# Designing a nanobody against tetratricopeptide repeat protein 30

A glutamate on a helix of tetratricopeptide repeat protein 30 is a meeting point for the starting nanobody, whose CDR2 and CDR3 loops both hydrogen-bond to it. Around it lies a mostly helical surface of leucines and polar side chains.

Target sequence: MTAIKDGEYTATIYKLIKDGQYVEAIHILNSQLQKHTKSRAALSLLGYCYYHIQDFTNSAECYEQLTQLHPEVEEYKVYYAQSLYKAGAYPEATKASFVLDNPSSHIKVRRVPSAALKI

Starting nanobody: QVQLQESGGGLVQAGGSLRLSCAASGRIDSDFNMGWFRQAPGKEREFVTAIYGLTGSTNYADSVKGRFTISRDNAKNTAYLQMNSLKPEDTAVYYCAGTNGFLLRNADNYDYWGQGTQVTVSS

In silico complex, binder last:
């Protein structure tokens, strides 16, 4: 398990993601979220990591919470719908796509979630 | 620092209903999430349902969707599990669990556990 210095969590997580070490990033992110349950960036990265290891149910749960905690961020609604679609939850994915505020966002439903969200 | 107490278990005939309660006491934040797990004899503990305290979002195992409903009374810090259309396969010890973390389907993410209440569904 990698030791992480104070102030280096973001850089370490992004390096793990860049290197494809999603499972290790997930462990660190879960630990961080137990201490900071409202961290937008940590939850977004967790959803991204679960998406890439094809755990779409957990990915969808992360983005569902983000849509409710940050309803102003349209991308979370897109990522939620994408995760549901990949999980095979098609009725739920359709409902999630239907509530998008911008019609052009429906075109984005099949996009891979981005890890570029700021902390 | 949090204590969880289940109640409402018992014996019921197949097709019947039961309502379980889980009262949380101690230091309870508005972010406190509560879930239900169950363990049948000879089987691993499995996720049943959970509810996020802040958002009210719920999750259900596929095996209970449409039959079970989780709800929460925030004033009492109590979660309820309404179990309808019960089947013998639902026979298990039901455990309440709590956490301030995320991803409520994984038992390892829960910090607090009740002692369990037996639900027995007879054919």
């Amino acid at each position: 398990m990698t030791a992480i210095k104070d102030g280096e969590y973001t850089a370490t997580i992004y390096k793990l993601i860049k290197d494809g070490q999603y499972v290790e990033a997930i462990h660190i992110l879960n630990s961080q979220l137990q201490k900071h349950t409202k961290s937008r960036a940590a939850l977004s990265l967790l959803g991204y990591c679960y998406y890439h290891i094809q755990d779409f149910t957990n990915s969808a749960e992360c983005y569902e919470q983000l849509t409710q905690l940050h309803p102003e961020v349209e991308e979370y609604k897109v990522y939620y719908a994408q995760s549901l679609y990949k999980a095979g939850a098609y009725p739920e994915a359709t409902k999630a796509s239907f509530v998008l505020d911008n019609p052009s966002s429906h075109i984005k439903v099949r996009r891979v979630p981005s890890a570029a969200l700021k902390i | 620092q949090v204590q969880l107490q289940e109640s409402g278990g018992g014996l019921v005939q197949a097709g019947g209903s039961l309502r379980l309660s889980c009262a949380a006491s101690g230091r309870i934040d508005s972010d406190f999430n509560m879930g239900w797990f169950r363990q049948a004899p000879g089987k691993e503990r499995e996720f049943v349902t959970a509810i996020y305290g802040l958002t009210g979002s719920t999750n259900y195992a596929d095996s209970v969707k449409g039959r079970f409903t989780i709800s929460r009374d925030n004033a009492k810090n109590t979660a309820y599990l309404q179990m309808n259309s019960l089947k013998p396969e639902d026979t298990a010890v039901y455990y309440c669990a709590g956490t301030n973390g995320f991803l409520l389907r994984n038992a390892d993410n829960y910090d607090y556990w009740g002692q369990g209440t037996q639900v027995t569904v007879s054919s």

That glutamate is target E61. Residues are numbered sequentially along each chain, without an antibody scheme. Every structure and binding effect here is computed rather than measured. Each round edits the best nanobody so far, called the reference, and is compared with it.

## 1. D31→L

In CDR1, binder D31 hydrogen-bonds to target T37. What does the nonpolar edit D31→L do?

Predicted binding is reduced, and the variant cannot be placed reliably on the target. Leucine's side chain cannot hydrogen-bond, which may explain the loss.

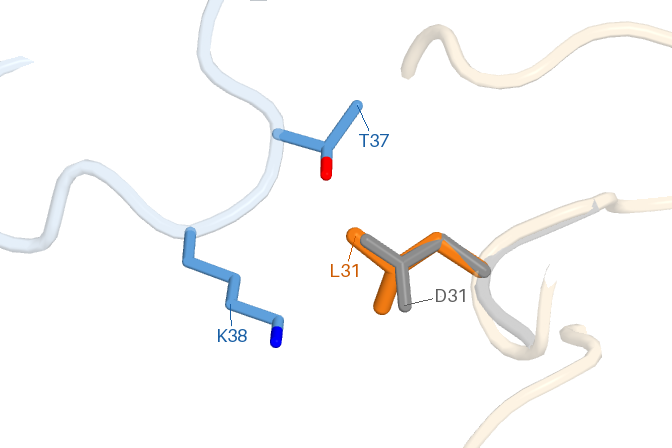
D31→L is overlaid on the reference pose near target T37 and K38, with the old side chain gray, the new one orange and target residues blue. Only one of the repeated predictions is pictured each time, with dashes for its possible hydrogen bonds; the text goes by what most predictions agree on, which may be fewer bonds.

## 2. D31→N + Y52→D

Binder Y52, in CDR2, hydrogen-bonds to target E61 and rests against E61 and Q65. What if D31→N + Y52→D changes both it and the partner of T37?

The pair is predicted to impair binding, and no dependable pose emerges. An aspartate near E61 could be repelled, but neither edit can be blamed alone.

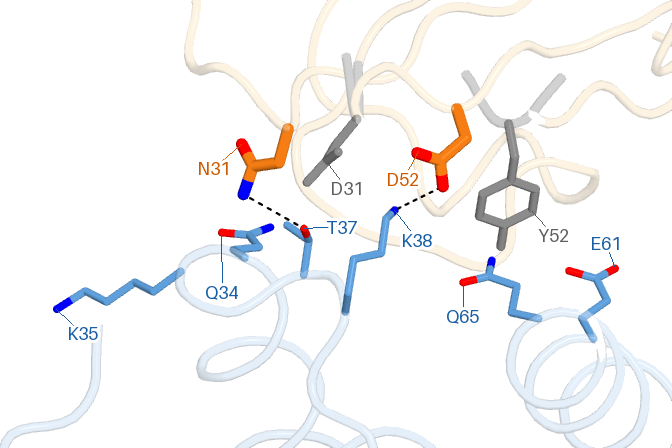
D31→N + Y52→D is shown with target Q34, K35, T37, K38, E61 and Q65.

## 3. Y52→S

Can Y52→S, which keeps a hydroxyl, replace the tyrosine lying against target E61 and Q65?

Predicted binding is reduced, leaving the pose uncertain. Serine probably lacks the reach and surface of the ring.

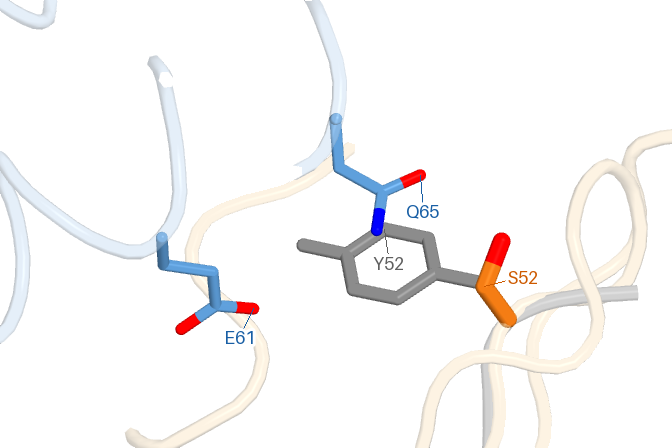
Y52→S is overlaid on the reference pose beside target E61 and Q65.

## 4. D31→E

D31→E keeps the charge of the residue bonded to target T37 but lengthens it. Does that matter?

The edit is predicted to impair binding, with no trustworthy placement. Since leucine also fares worse, aspartate's length and polarity may both count.

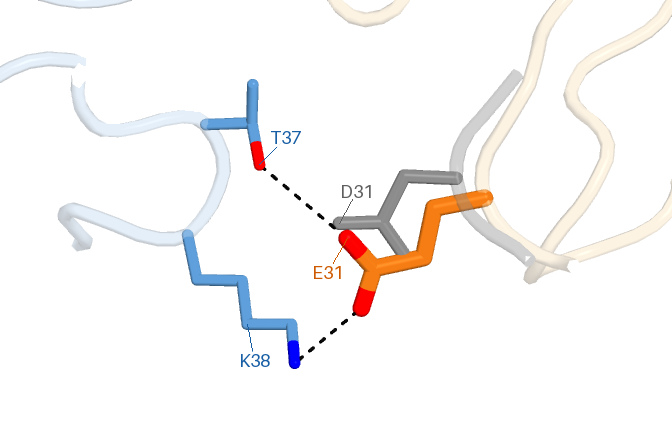
D31→E appears beside target T37 and K38.

## 5. Y52→T

How does Y52→T fare, offering a branched side chain where the ring meets target E61 and Q65?

Predicted binding is reduced, and the new contacts are unresolved. Together with serine, this suggests that a small hydroxyl-bearing residue cannot stand in for tyrosine.

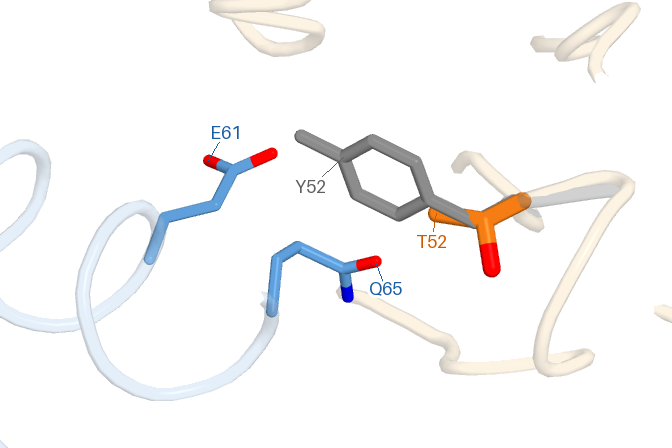
Y52→T is superimposed on the reference pose near target E61 and Q65.

## 6. N100→S

In CDR3, binder N100 only grazes target L33 and T37. What follows from N100→S?

It is predicted to impair binding and yields no reliable pose. Such faint contacts do not explain the result. The starting design remains the reference.

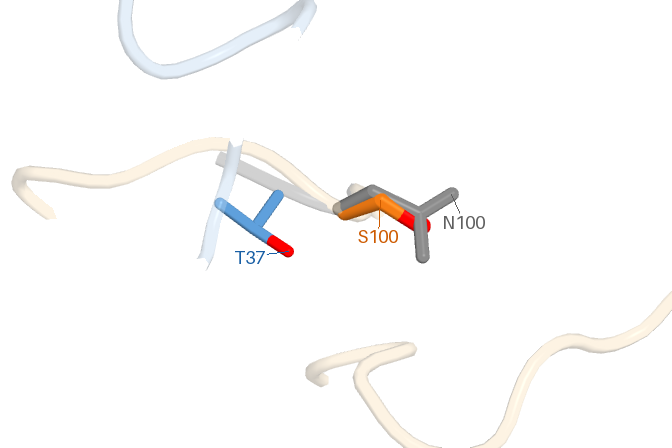
N100→S is overlaid on the reference pose near target T37.

## 7. G101→H + F102→P

Binder G101 brushes target Q34, while F102 lies against L33, T37, L43 and Q65. What does G101→H + F102→P do to this stretch of CDR3?

Predicted binding is greatly improved, and both edits enter the reference. H101 hydrogen-bonds to the backbone and side chain of target N30 and rests on L33 and Q34. P102 keeps contact with L33 and T37.

Elsewhere, binder Y52 gains a hydrogen bond to Q65, while T55 loses its bond to Q65 and D31 its bond to T37. Histidine may fill unused space while proline stiffens the loop, but their contributions cannot be separated.

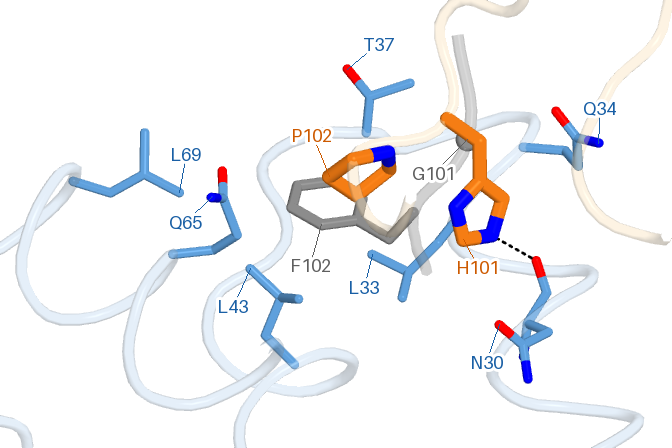
G101→H + F102→P is shown among target N30, L33, Q34, T37, L43, Q65 and L69.

## 8. N59→A

Binder N59, in CDR2, now hardly reaches target E61 and E64. Does trimming it with N59→A make a difference?

Predicted binding is essentially unchanged, and the edit is not kept. Alanine makes no lasting contact, and binder L103 slips off target L43. The asparagine seems to contribute little in this reference.

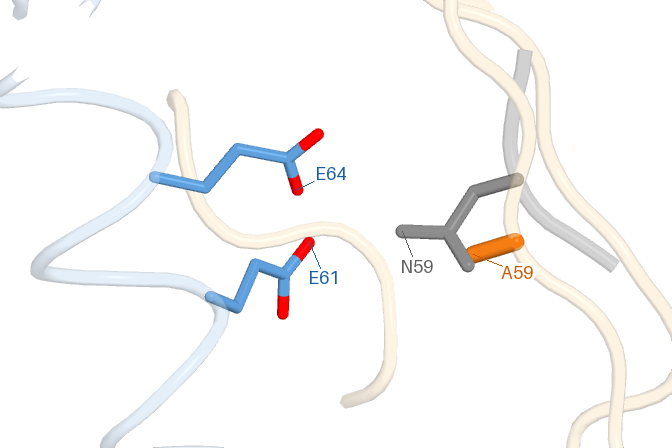
N59→A appears near target E61 and E64.

## 9. N106→R

Binder N106 just skims target Y50. What happens when N106→R puts a long, positive side chain in CDR3?

The edit is predicted to improve binding and is carried forward. R106 hydrogen-bonds to target H27 and leans on N30, although binder H101 loses its bond to the N30 side chain. Arginine's reach probably recruits more of this helix.

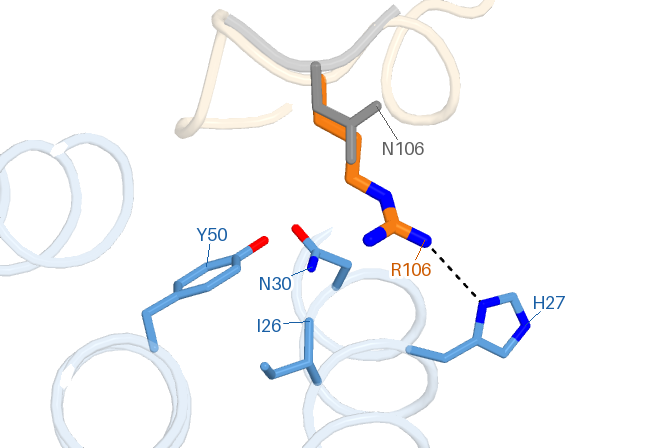
N106→R is shown with target I26, H27, N30 and Y50.

## 10. N109→D

In CDR3, binder N109 hydrogen-bonds to target N30 and, through its own backbone, to Q34. How does the similarly shaped acid of N109→D compare?

Predicted binding is sharply reduced. The backbone bond survives, but the N30 bond disappears, as does the bond from binder R106 to H27. Aspartate lacks the amide's hydrogen-bond donor, a likely cause.

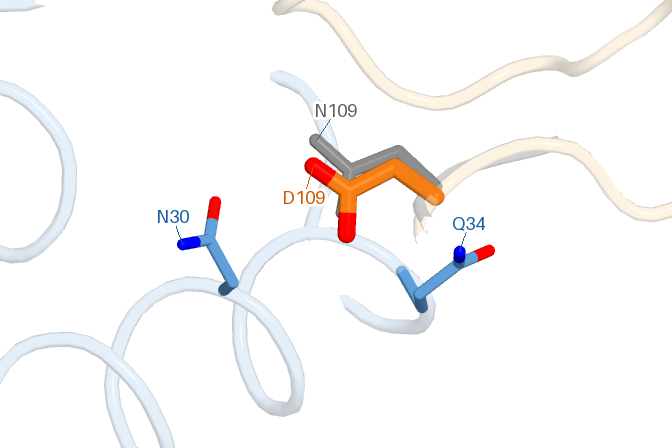
N109→D appears beside target N30 and Q34.

## 11. Y52→I + H101→V

Binder Y52 bonds to target E61 and Q65, while H101 bonds to the N30 backbone and touches L33 and Q34. Can Y52→I + H101→V substitute nonpolar packing?

Together they are predicted to impair binding severely, and no credible pose results. Both side chains lose their ability to hydrogen-bond, which plausibly matters, though each one's share is unknown.

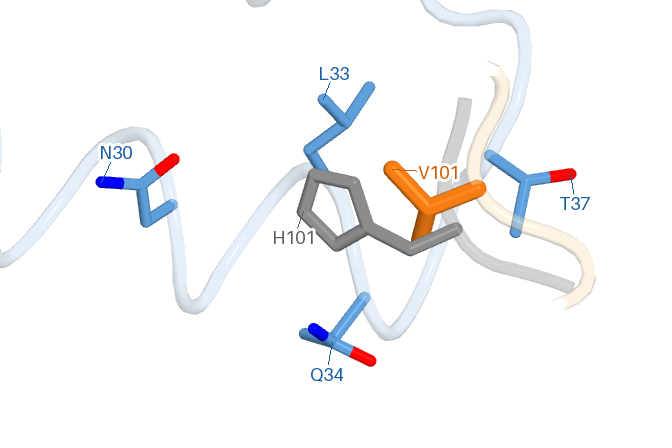
H101→V is shown with target N30, L33, Q34 and T37.

## 12. L103→M

Binder L103, in CDR3, nestles against target L43, L46, E61 and C62. What does the longer, unbranched side chain of L103→M bring?

Predicted binding is improved, making this the reference. M103 leaves L43 but keeps the other partners and adds Y50 and N58, perhaps because a flexible chain fits the hollow better. Farther away, binder D31 forms a salt bridge with target K38, and binder S57 and N59 hydrogen-bond to E64 and E61, respectively.

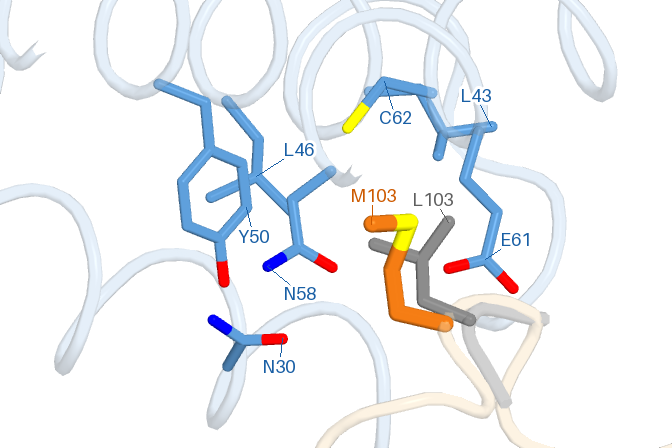
L103→M sits among target N30, L43, L46, Y50, N58, E61 and C62.

## 13. H101→K

Binder H101 bonds to the backbone of target N30 and lies against N30, L33 and Q34. Can H101→K do the same with an amine?

Predicted binding is greatly reduced. Lysine retains only the Q34 contact, and hydrogen bonds from binder N59 to E61, R106 to H27 and N109 to N30 vanish. The compact ring may help organize its neighbors, consistent with the valine-containing variant.

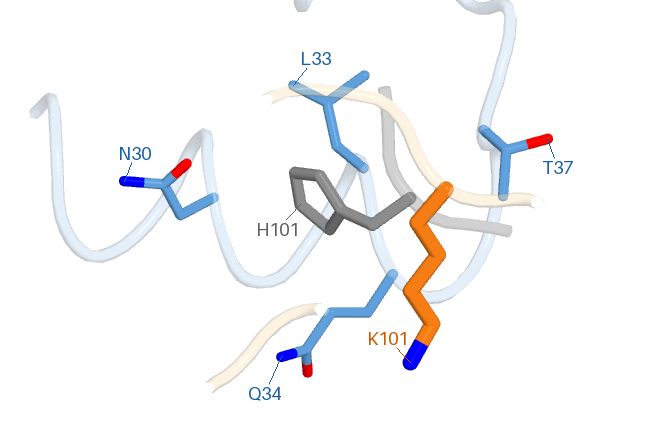
H101→K appears with target N30, L33, Q34 and T37.

## 14. N109→L

N109→L puts a similarly sized hydrocarbon where the binder hydrogen-bonds to target N30 and Q34. How is it received?

It is predicted to impair binding strongly. Leucine touches N30 but makes neither bond, and binder R106 leaves H27 and N30 for Y50. New CDR2 bonds to target Q68 do not compensate. As with aspartate, the missing amide seems responsible.

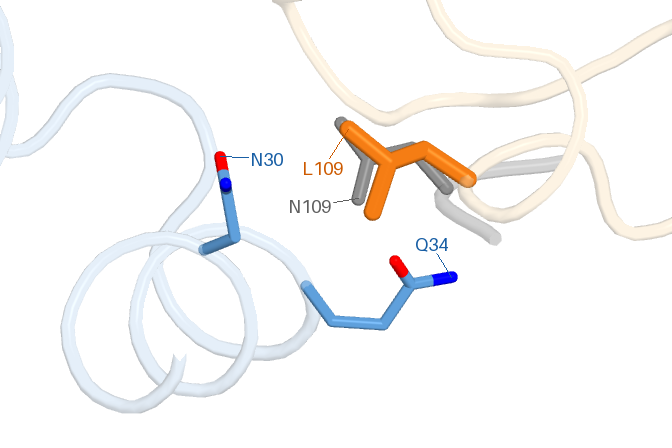
N109→L is shown beside target N30 and Q34.

## 15. N59→S + R106→G

Binder N59 hydrogen-bonds to target E61, while R106 bonds to H27 and rests on N30. What comes of shortening both with N59→S + R106→G?

Predicted binding is reduced, so the reference stands. Neither new residue keeps a stable contact. Losing arginine is a plausible cause, but N59 has regained a bond since round 8, so either edit could matter.

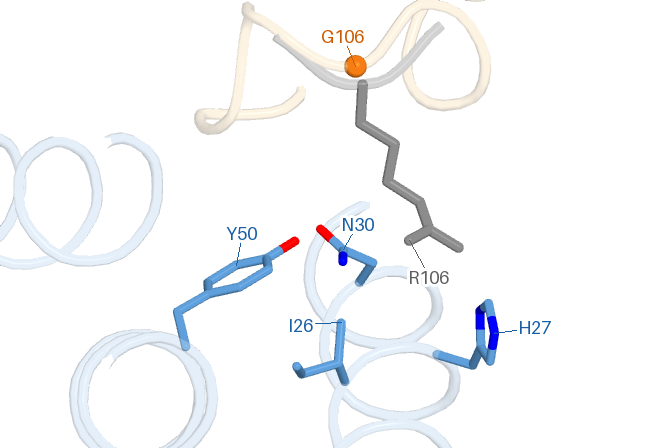
R106→G appears with target I26, H27, N30 and Y50.

## The resulting design

The best design, from round 12, carries G101→H + F102→P + L103→M + N106→R. Its predicted binding is greatly improved over the start, and its interface is modelled with confidence.

Final sequence: QVQLQESGGGLVQAGGSLRLSCAASGRIDSDFNMGWFRQAPGKEREFVTAIYGLTGSTNYADSVKGRFTISRDNAKNTAYLQMNSLKPEDTAVYYCAGTNHPMLRRADNYDYWGQGTQVTVSS

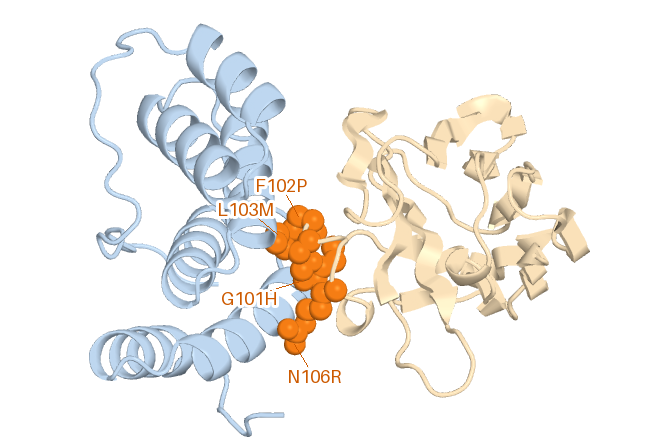
The final complex shows the target in pale blue and the binder in pale orange, with side chains that differ from the start as orange spheres.

## What this target wants

The predictions favor a CDR3 that hydrogen-bonds along target H27, N30 and Q34, using histidine at binder position 101, a long arginine at 106 and an asparagine amide at 109. Beside these they favor nonpolar packing: flexible M103 against target L46, Y50 and C62, and P102, tested only together with H101, against L33, T37 and L43.

In the other loops, they favor tyrosine at 52, facing target E61 and Q65, and a short acid at 31, near K38. They disfavor small replacements for Y52, leucine or glutamate at 31 and serine at 100. Among single edits, the ones most to avoid are lysine at 101 and aspartate or leucine at 109, which all disrupt the modelled hydrogen bonds around target N30.